Client: How does a binder hold a site made mostly of loops, where greasy side chains sit among polar groups, exposed backbone and positively charged arginines? The target is a 2Fe-2S ferredoxin-type domain-containing protein from Thermodesulfobacteriota.

Its sequence is: MPSIFIKNTGQRIETTMVRSILVTLQSHGIPIETVCGGKAMCGKCVVRVLEGQQFLSPVNSREAKRLEAIGADENMRLACQTYIGRDVAIEIINFGS

The starting minibinder, 63 residues long, is: SPPPEEDDELFDARARKEFAELIKSVGDPEIVREFMEAVKENPEADPETMVMAFKLFVRIRRA

Backbone model:
Amino acid sequence: MPSIFIKNTGQRIETTMVRSILVTLQSHGIPIETVCGGKAMCGKCVVRVLEGQQFLSPVNSREAKRLEAIGADENMRLACQTYIGRDVAIEIINFGS
Amino acid sequence: SPPPEEDDELFDARARKEFAELIKSVGDPEIVREFMEAVKENPEADPETMVMAFKLFVRIRRA
């Protein structure tokens, strides 16, 4: 099963290919803001991908527009729009805010 | 605020079409069966999620 290493907490948590990074974090009680229910409207569920970029789902057009609007770096994704097929490492940008 | 359901419904219809086309383009019913077994614990995934997960599965399976 794929897993997510979370630099902010030092935890590695298990997930599935059909659960977004956002749902996975929320199910493990890791604080991350969500306002729009995973439709990429708010742009607050931003993560930086530290390792495993090749294992991420493609960026869809809705996500790409939101990432551009918030000025995201090349290695940033919206957790609500991102799925993983193998182990990755991330940093939550809006952690503990 | 405006309801998002109309955009979601249109987006889901596009995702269903894309998934069907991906199954055809892959042309390997074994990969499809393996994928369905891998995700059966999450049968409520929406069509967009299924498309993204299937693309990932095929890429990883063939890598």

Consultant: It has to cover hydrophobic surface without stranding polar groups away from water. All structures and outcomes here come from computation, not experiment. Each variant is built from and compared with the parent, the best design so far.

Client: Do the binder substitutions glutamate 48 to asparagine and leucine 56 to phenylalanine weaken or strengthen its grip?

Consultant: Both sit in helix 3, with unknown contacts because the starting design cannot be placed reliably on the target. The pair weakens the predicted grip. The variant's placement is also uncertain, so contacts offer no explanation.

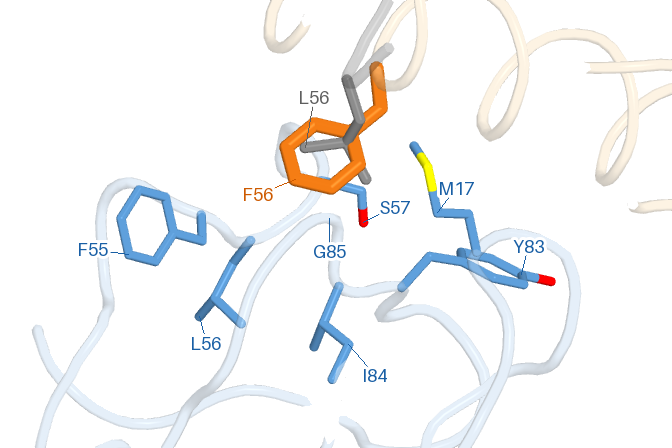
Leucine 56 to phenylalanine, old side chain gray and new orange, with target Met17, Tyr83 and Ile84 among the residues in blue. In every panel, a dashed line is a polar contact in that particular model; the description keeps to bonds found in a majority of the models.

Client: Can methionine 52 to serine with leucine 56 to serine be regarded as beneficial for engagement?

Consultant: Neither helix 3 residue has known partners. No, the pair is predicted to be detrimental. Losing hydrophobic bulk may matter, but there is no dependable arrangement to confirm that.

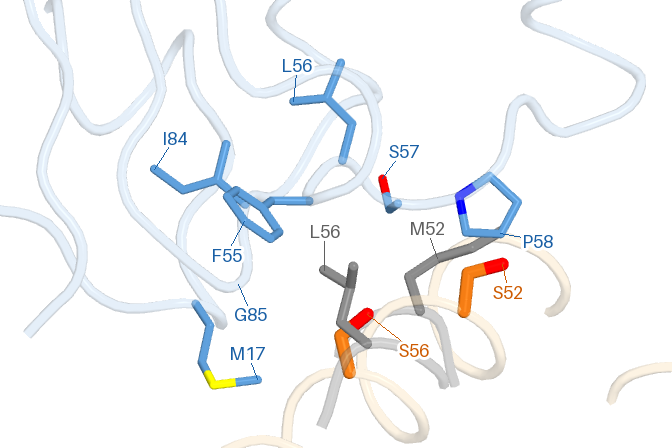
Leucine 56 and methionine 52 to serine, with target Met17, Ser57 and Pro58.

Client: Tighter or looser binding after glutamate 48 to glutamine and isoleucine 60 to glutamine?

Consultant: They lie toward opposite ends of helix 3, their contacts unresolved. Neither, really, in the prediction. The binder's position stays uncertain, and the parent is kept.

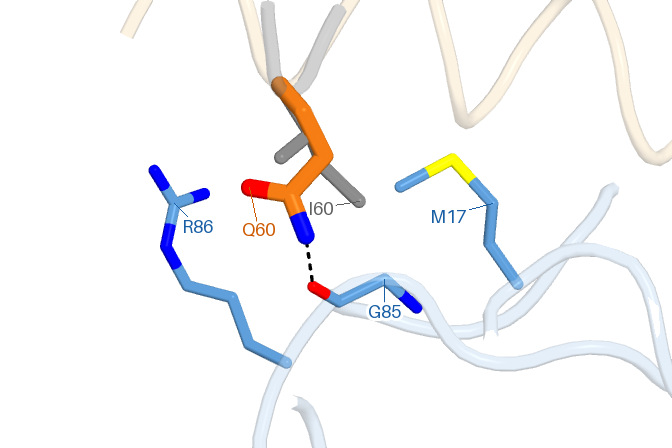
Isoleucine 60 to glutamine, the old binder overlaid on the new pose, with target Met17, Gly85 and Arg86.

Client: How do phenylalanine 11 to leucine and leucine 56 to tyrosine affect recognition of the target?

Consultant: These involve helices 1 and 3, again without established contacts. Predicted recognition suffers. One aromatic ring goes and another arrives, but with no trustworthy placement I cannot blame either.

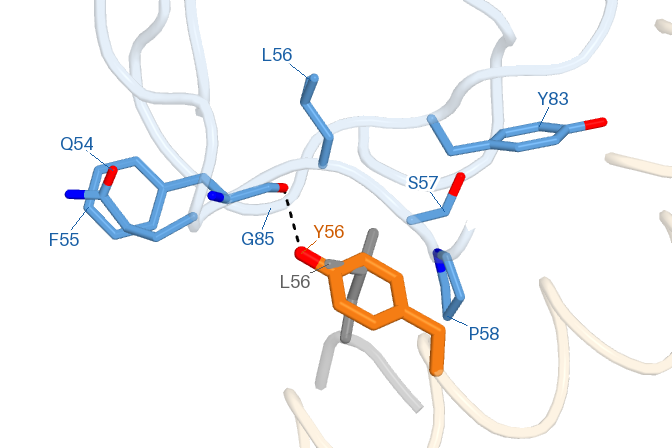
Leucine 56 to tyrosine, with target Phe55, Ser57 and Tyr83.

Client: Explain what glutamate 48 to phenylalanine with leucine 56 to arginine does to binding.

Consultant: The original residues' partners remain unknown. The pair impairs modelled binding, and the complex stays ill defined. Every variant replacing binder Leu56 has lost ground so far, suggesting that it matters, though it never changes alone.

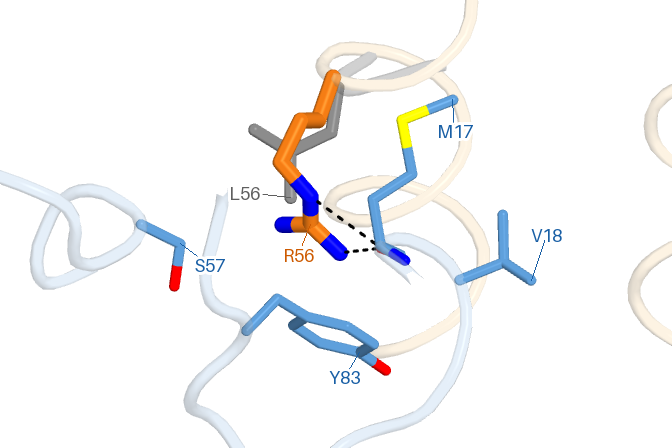
Leucine 56 to arginine, the old binder overlaid on the new pose, with target Met17, Val18 and Tyr83.

Client: Does alanine 53 to valine weaken or strengthen the grip?

Consultant: Ala53 sits midway along helix 3, with no assignable contacts. Valine strengthens the predicted grip, and this variant becomes the parent. The binder now takes a definite position, with its Val53 against target Tyr83. This substitution stands alone and earns the credit; its two extra methyl groups probably reach the ring better than alanine can.

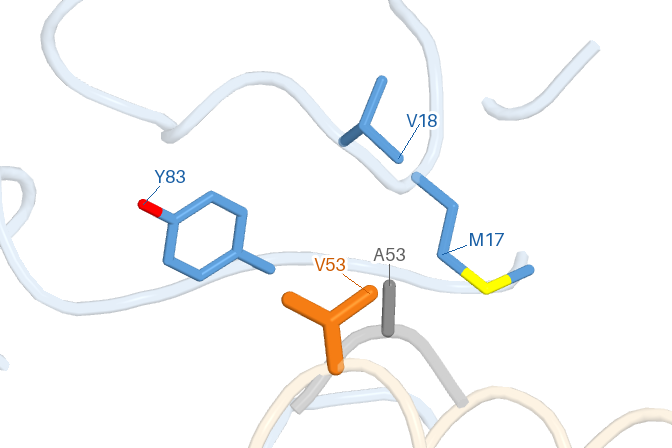
Alanine 53 to valine, with target Met17, Val18 and Tyr83.

Client: Is leucine 56 to phenylalanine with arginine 59 to alanine beneficial for engagement?

Consultant: Binder Leu56 nestles among the target's Leu56, Ser57, Tyr83, Ile84 and Gly85, while binder Arg59 hydrogen-bonds to the backbone of target Gln54. No, the pair is computed to be detrimental, and the placement becomes uncertain again. The ring may fit poorly in leucine's space, and alanine's side chain cannot supply that hydrogen bond.

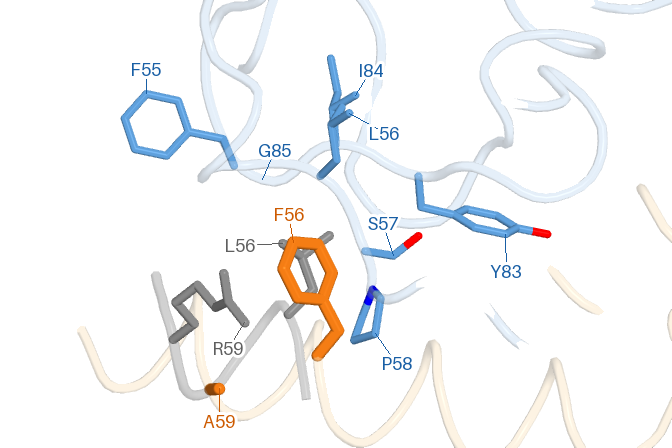
Leucine 56 to phenylalanine and arginine 59 to alanine, with target Phe55, Ser57 and Tyr83.

Client: Tighter or looser after valine 39 to isoleucine and phenylalanine 57 to tyrosine?

Consultant: Val39, in binder helix 2, only grazes target Val18, and Phe57, in helix 3, rests on target Met17. Much tighter, by prediction, so this is the new parent. Ile39 now packs against Val18, while Tyr57 keeps Met17. Elsewhere, binder Phe11 meets target Arg62, binder Asp12 forms a salt bridge with it, and binder Asn42 hydrogen-bonds to target Tyr83, although the two chains' Leu56 residues part. Isoleucine's extra carbon plausibly fills a gap, but tyrosine may share the credit.

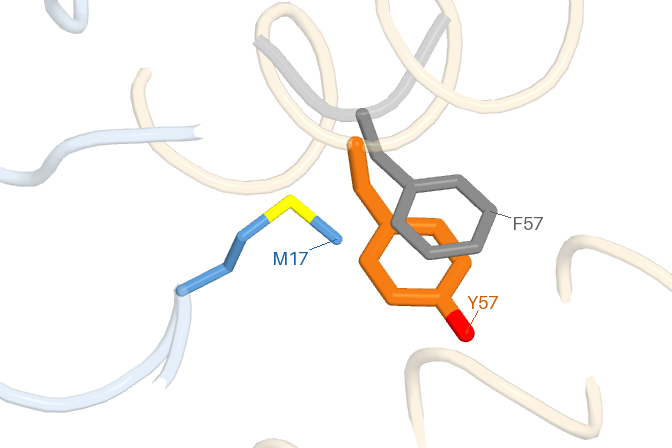
Phenylalanine 57 to tyrosine, with target Met17.

Client: Help me understand the effect of asparagine 42 to valine and methionine 52 to phenylalanine on recognition.

Consultant: Asn42, in a binder loop, hydrogen-bonds to target Tyr83 and the backbone of target Val18. Met52 lies against target Pro58 and Asn60. Predicted recognition suffers badly, and no reliable placement survives. Valine's side chain cannot make those bonds, and a rigid ring may not fit where flexible methionine does.

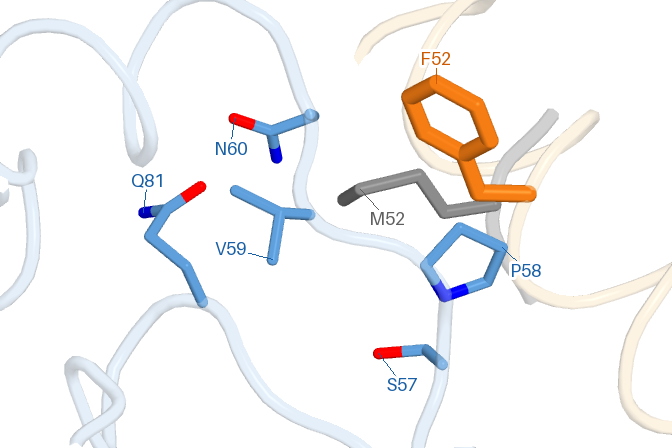
Methionine 52 to phenylalanine, with target Pro58, Asn60 and Gln81.

Client: Explain what glutamate 48 to aspartate with methionine 52 to serine does.

Consultant: Glu48 leans on target Arg62 and forms a salt bridge with it; Met52 covers target Pro58 and Asn60. The pair enhances predicted binding and is carried forward. Asp48 keeps the bridge and meets Asn60, while Ser52 still touches Pro58. Shorter side chains may let the helix settle more comfortably. Serine 52 also appears in an earlier losing pair, where the loss of binder Leu56 or the different parent could explain the result.

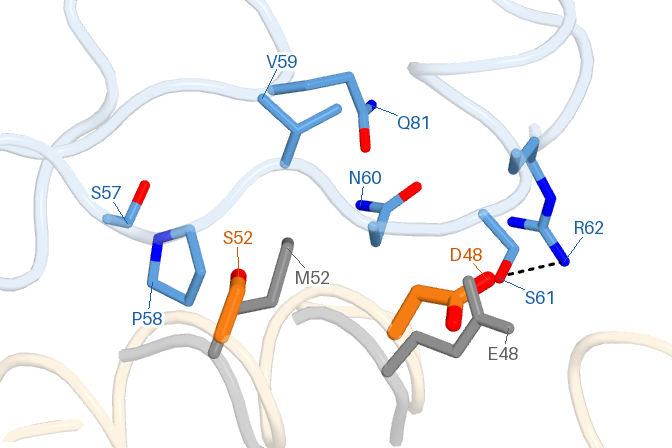
Methionine 52 to serine and glutamate 48 to aspartate, with target Pro58, Asn60 and Arg62.

Client: Do threonine 49 to glutamine and isoleucine 60 to leucine weaken or strengthen the grip?

Consultant: In helix 3, Thr49 touches target Tyr83, and Ile60 spans target Met17, Gly85 and Arg86. They greatly weaken the modelled grip. Gln49 keeps its packing and adds hydrogen bonds to Tyr83 and the backbone of target Cys80, but Leu60 retains only Gly85, and binder Ser52 leaves target Pro58. The new bonds apparently cannot repay the lost packing.

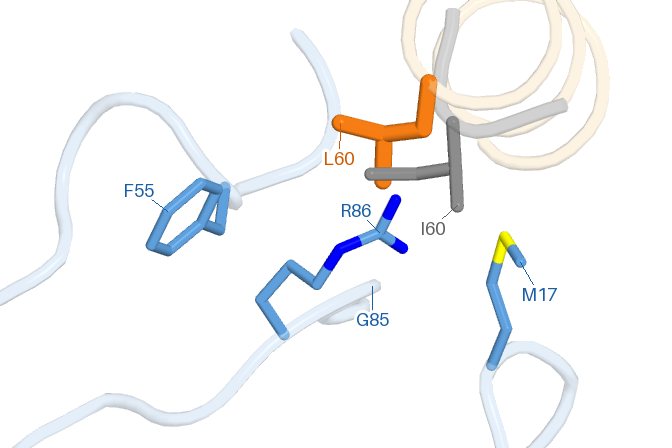
Isoleucine 60 to leucine, with target Met17, Gly85 and Arg86.

Client: Can glutamate 41 to valine with asparagine 42 to leucine be considered beneficial?

Consultant: Glu41, in helix 2, rests against target Val18, while Asn42 bonds to that residue's backbone and to target Tyr83. No, the pair is predicted to be strongly detrimental. Val41 hardly reaches Val18, Leu42 touches it without either hydrogen bond, and binder Ser52 loses target Pro58. Both hydrophobic replacements of Asn42 accompany large losses, suggesting that its amide matters.

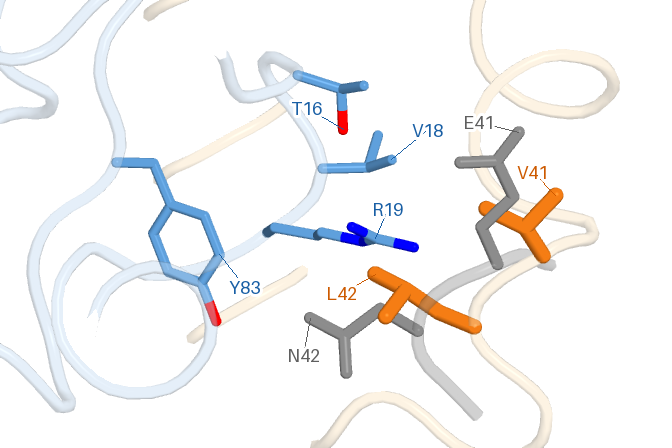
Asparagine 42 to leucine and glutamate 41 to valine, with target Val18 and Tyr83.

Client: Tighter or looser after serine 1 to glycine?

Consultant: Ser1, at the binder's tip, has no lasting contact with the target. Neither, really: predicted binding is about the same, and the parent stays. Glycine also finds no steady partner, which probably explains the indifference.

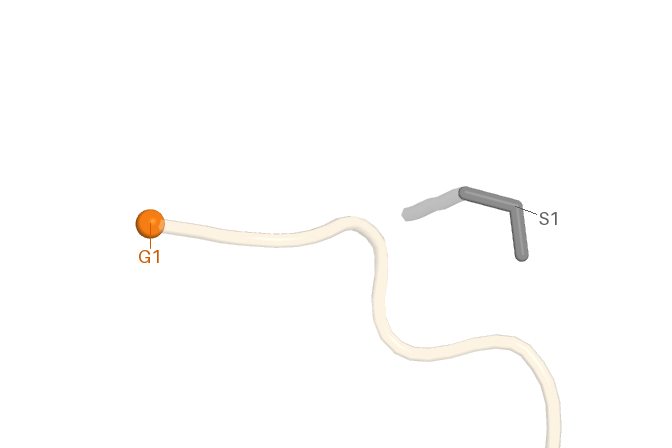
Serine 1 to glycine, the old binder overlaid on the new pose, with no target residue near enough to draw.

Client: What happens to recognition with aspartate 48 to serine and alanine 63 to serine?

Consultant: Asp48 touches target Asn60 and pairs with target Arg62; the terminal Ala63 has no stable partner. Predicted recognition improves, making this the parent. Ser63 hydrogen-bonds to target Arg86, while Ser48 merely brushes Asn60. The salt bridges from binder positions 12, 46 and 48 to Arg62 disappear, as does binder Phe11's contact with target Ser61. The new bond may help, and exposed salt bridges may be worth little, but the contacts do not fully explain the gain.

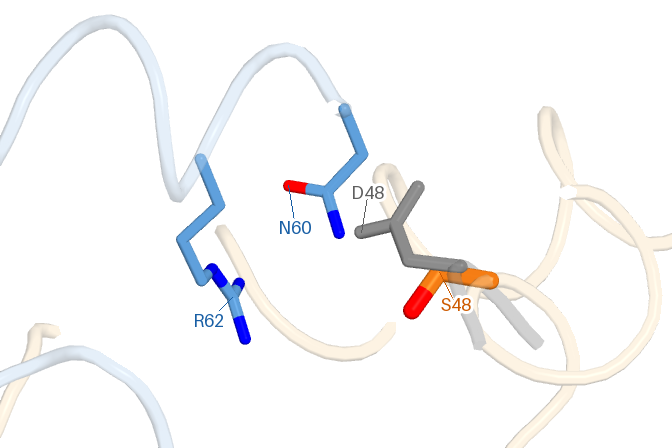
Aspartate 48 to serine, with target Asn60 and Arg62.

Client: Explain what proline 3 to alanine with serine 63 to aspartate does to binding.

Consultant: Pro3, in the binder's opening loop, touches target Met41, and Ser63 bonds to target Arg86. The pair impairs computed binding. Ala3 loses the contact, and Asp63 scarcely meets Arg86 despite their opposite charges. Either loss could contribute; an acid near an arginine does not guarantee a salt bridge.

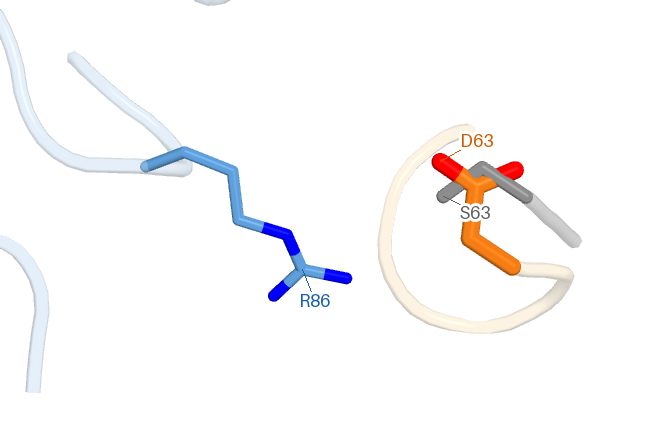
Serine 63 to aspartate, with target Arg86.

Client: Is the grip weaker or stronger with leucine 56 to isoleucine and arginine 59 to methionine?

Consultant: Binder Leu56 now contacts target Met17, Ser57, Tyr83, Ile84 and Gly85, and Arg59 bonds to the backbone of target Leu56. The expected grip is weaker. Ile56 trades Gly85 for target Leu56, and Met59 lies on target Phe55 without the backbone bond. Target Tyr83 gains a hydrogen bond from binder Thr49 and contact with binder Ser52, but loses its bond to binder Asn42. Binder Val53 also reaches target Val18. The lost bonds may outweigh these additions.

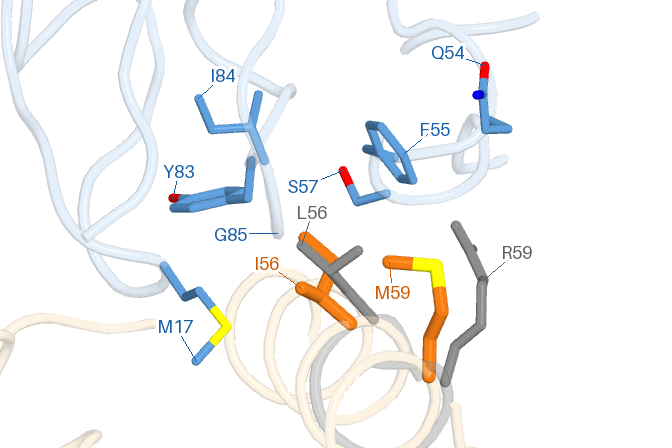
Leucine 56 to isoleucine and arginine 59 to methionine, with target Met17, Phe55 and Tyr83.

Client: Is proline 3 to valine with arginine 59 to lysine beneficial for engagement?

Consultant: Pro3 rests on target Met41, and Arg59 bonds to the backbone of target Leu56. No, the pair is predicted to be inconsequential, so the parent stands. Val3 loses Met41, while Lys59 bonds to the backbone of target Gln54. This suggests that lysine can serve as the donor and that the Met41 contact is dispensable, shifting suspicion toward Asp63 in the earlier pair.

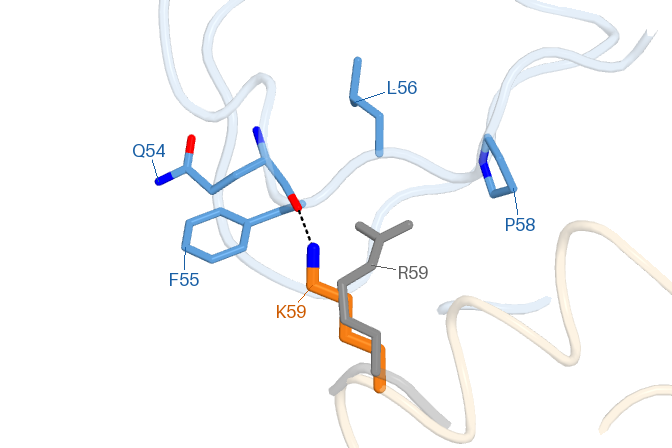
Arginine 59 to lysine, with target Gln54, Phe55 and Leu56.

Client: Tighter or looser after isoleucine 39 to threonine and valine 53 to tryptophan?

Consultant: Ile39 sits against target Val18, and Val53 against target Tyr83. Far looser, in the prediction. Thr39 only skims Val18, while Trp53 touches both target residues. Binder Asn42 exchanges its hydrogen bonds for simple contact with Val18, and binder Ile60 loses target Met17. Tryptophan may wedge the surfaces apart, though the smaller, more polar threonine could also be costly.

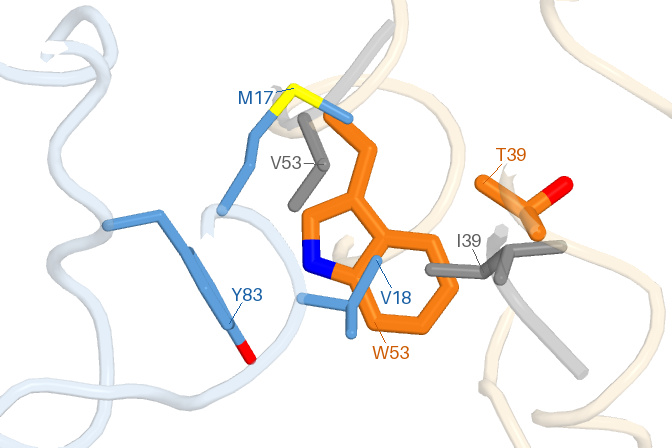
Valine 53 to tryptophan and isoleucine 39 to threonine, with target Met17, Val18 and Tyr83.

Client: Which design is best overall?

Consultant: The one carrying Ile39, Ser48, Ser52, Val53, Tyr57 and Ser63. Its predicted binding is far better than the starting design's, and its interface is modelled with confidence.

Its sequence is: SPPPEEDDELFDARARKEFAELIKSVGDPEIVREFMEAIKENPEADPSTMVSVFKLYVRIRRS

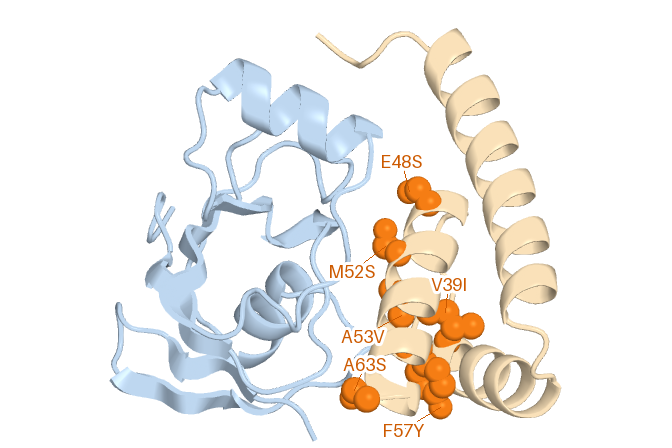
The whole final complex, target pale blue and binder pale orange, with side chains that differ from the start as orange spheres.

Client: What does this target want from a binder?

Consultant: The predictions favor moderately sized hydrophobic side chains over target Met17, Val18 and Tyr83: binder Val53 on Tyr83, Ile39 on Val18, and Leu56 and Ile60 reaching from Met17 to the loop around target Gly85. Binder Thr49 and Tyr57 flank this patch. Only Val53's benefit is isolated; the rest is inferred from paired substitutions.

Around that patch, they favor hydrogen-bonding groups on the binder: asparagine at 42 for target Tyr83 and the Val18 backbone, arginine or lysine at 59 for exposed target backbone, and serine at 63 for target Arg86. Small polar residues suit binder positions 48 and 52. Binder Asp8 and Phe11 engage target Arg62, but further salt bridges there seem optional.

They disfavor variants that replace binder Leu56, make position 42 hydrophobic, put large rings at 52 or 53, or place aspartate at 63. Even swaps between leucine and isoleucine deserve caution, since shape appears to matter here as much as greasiness.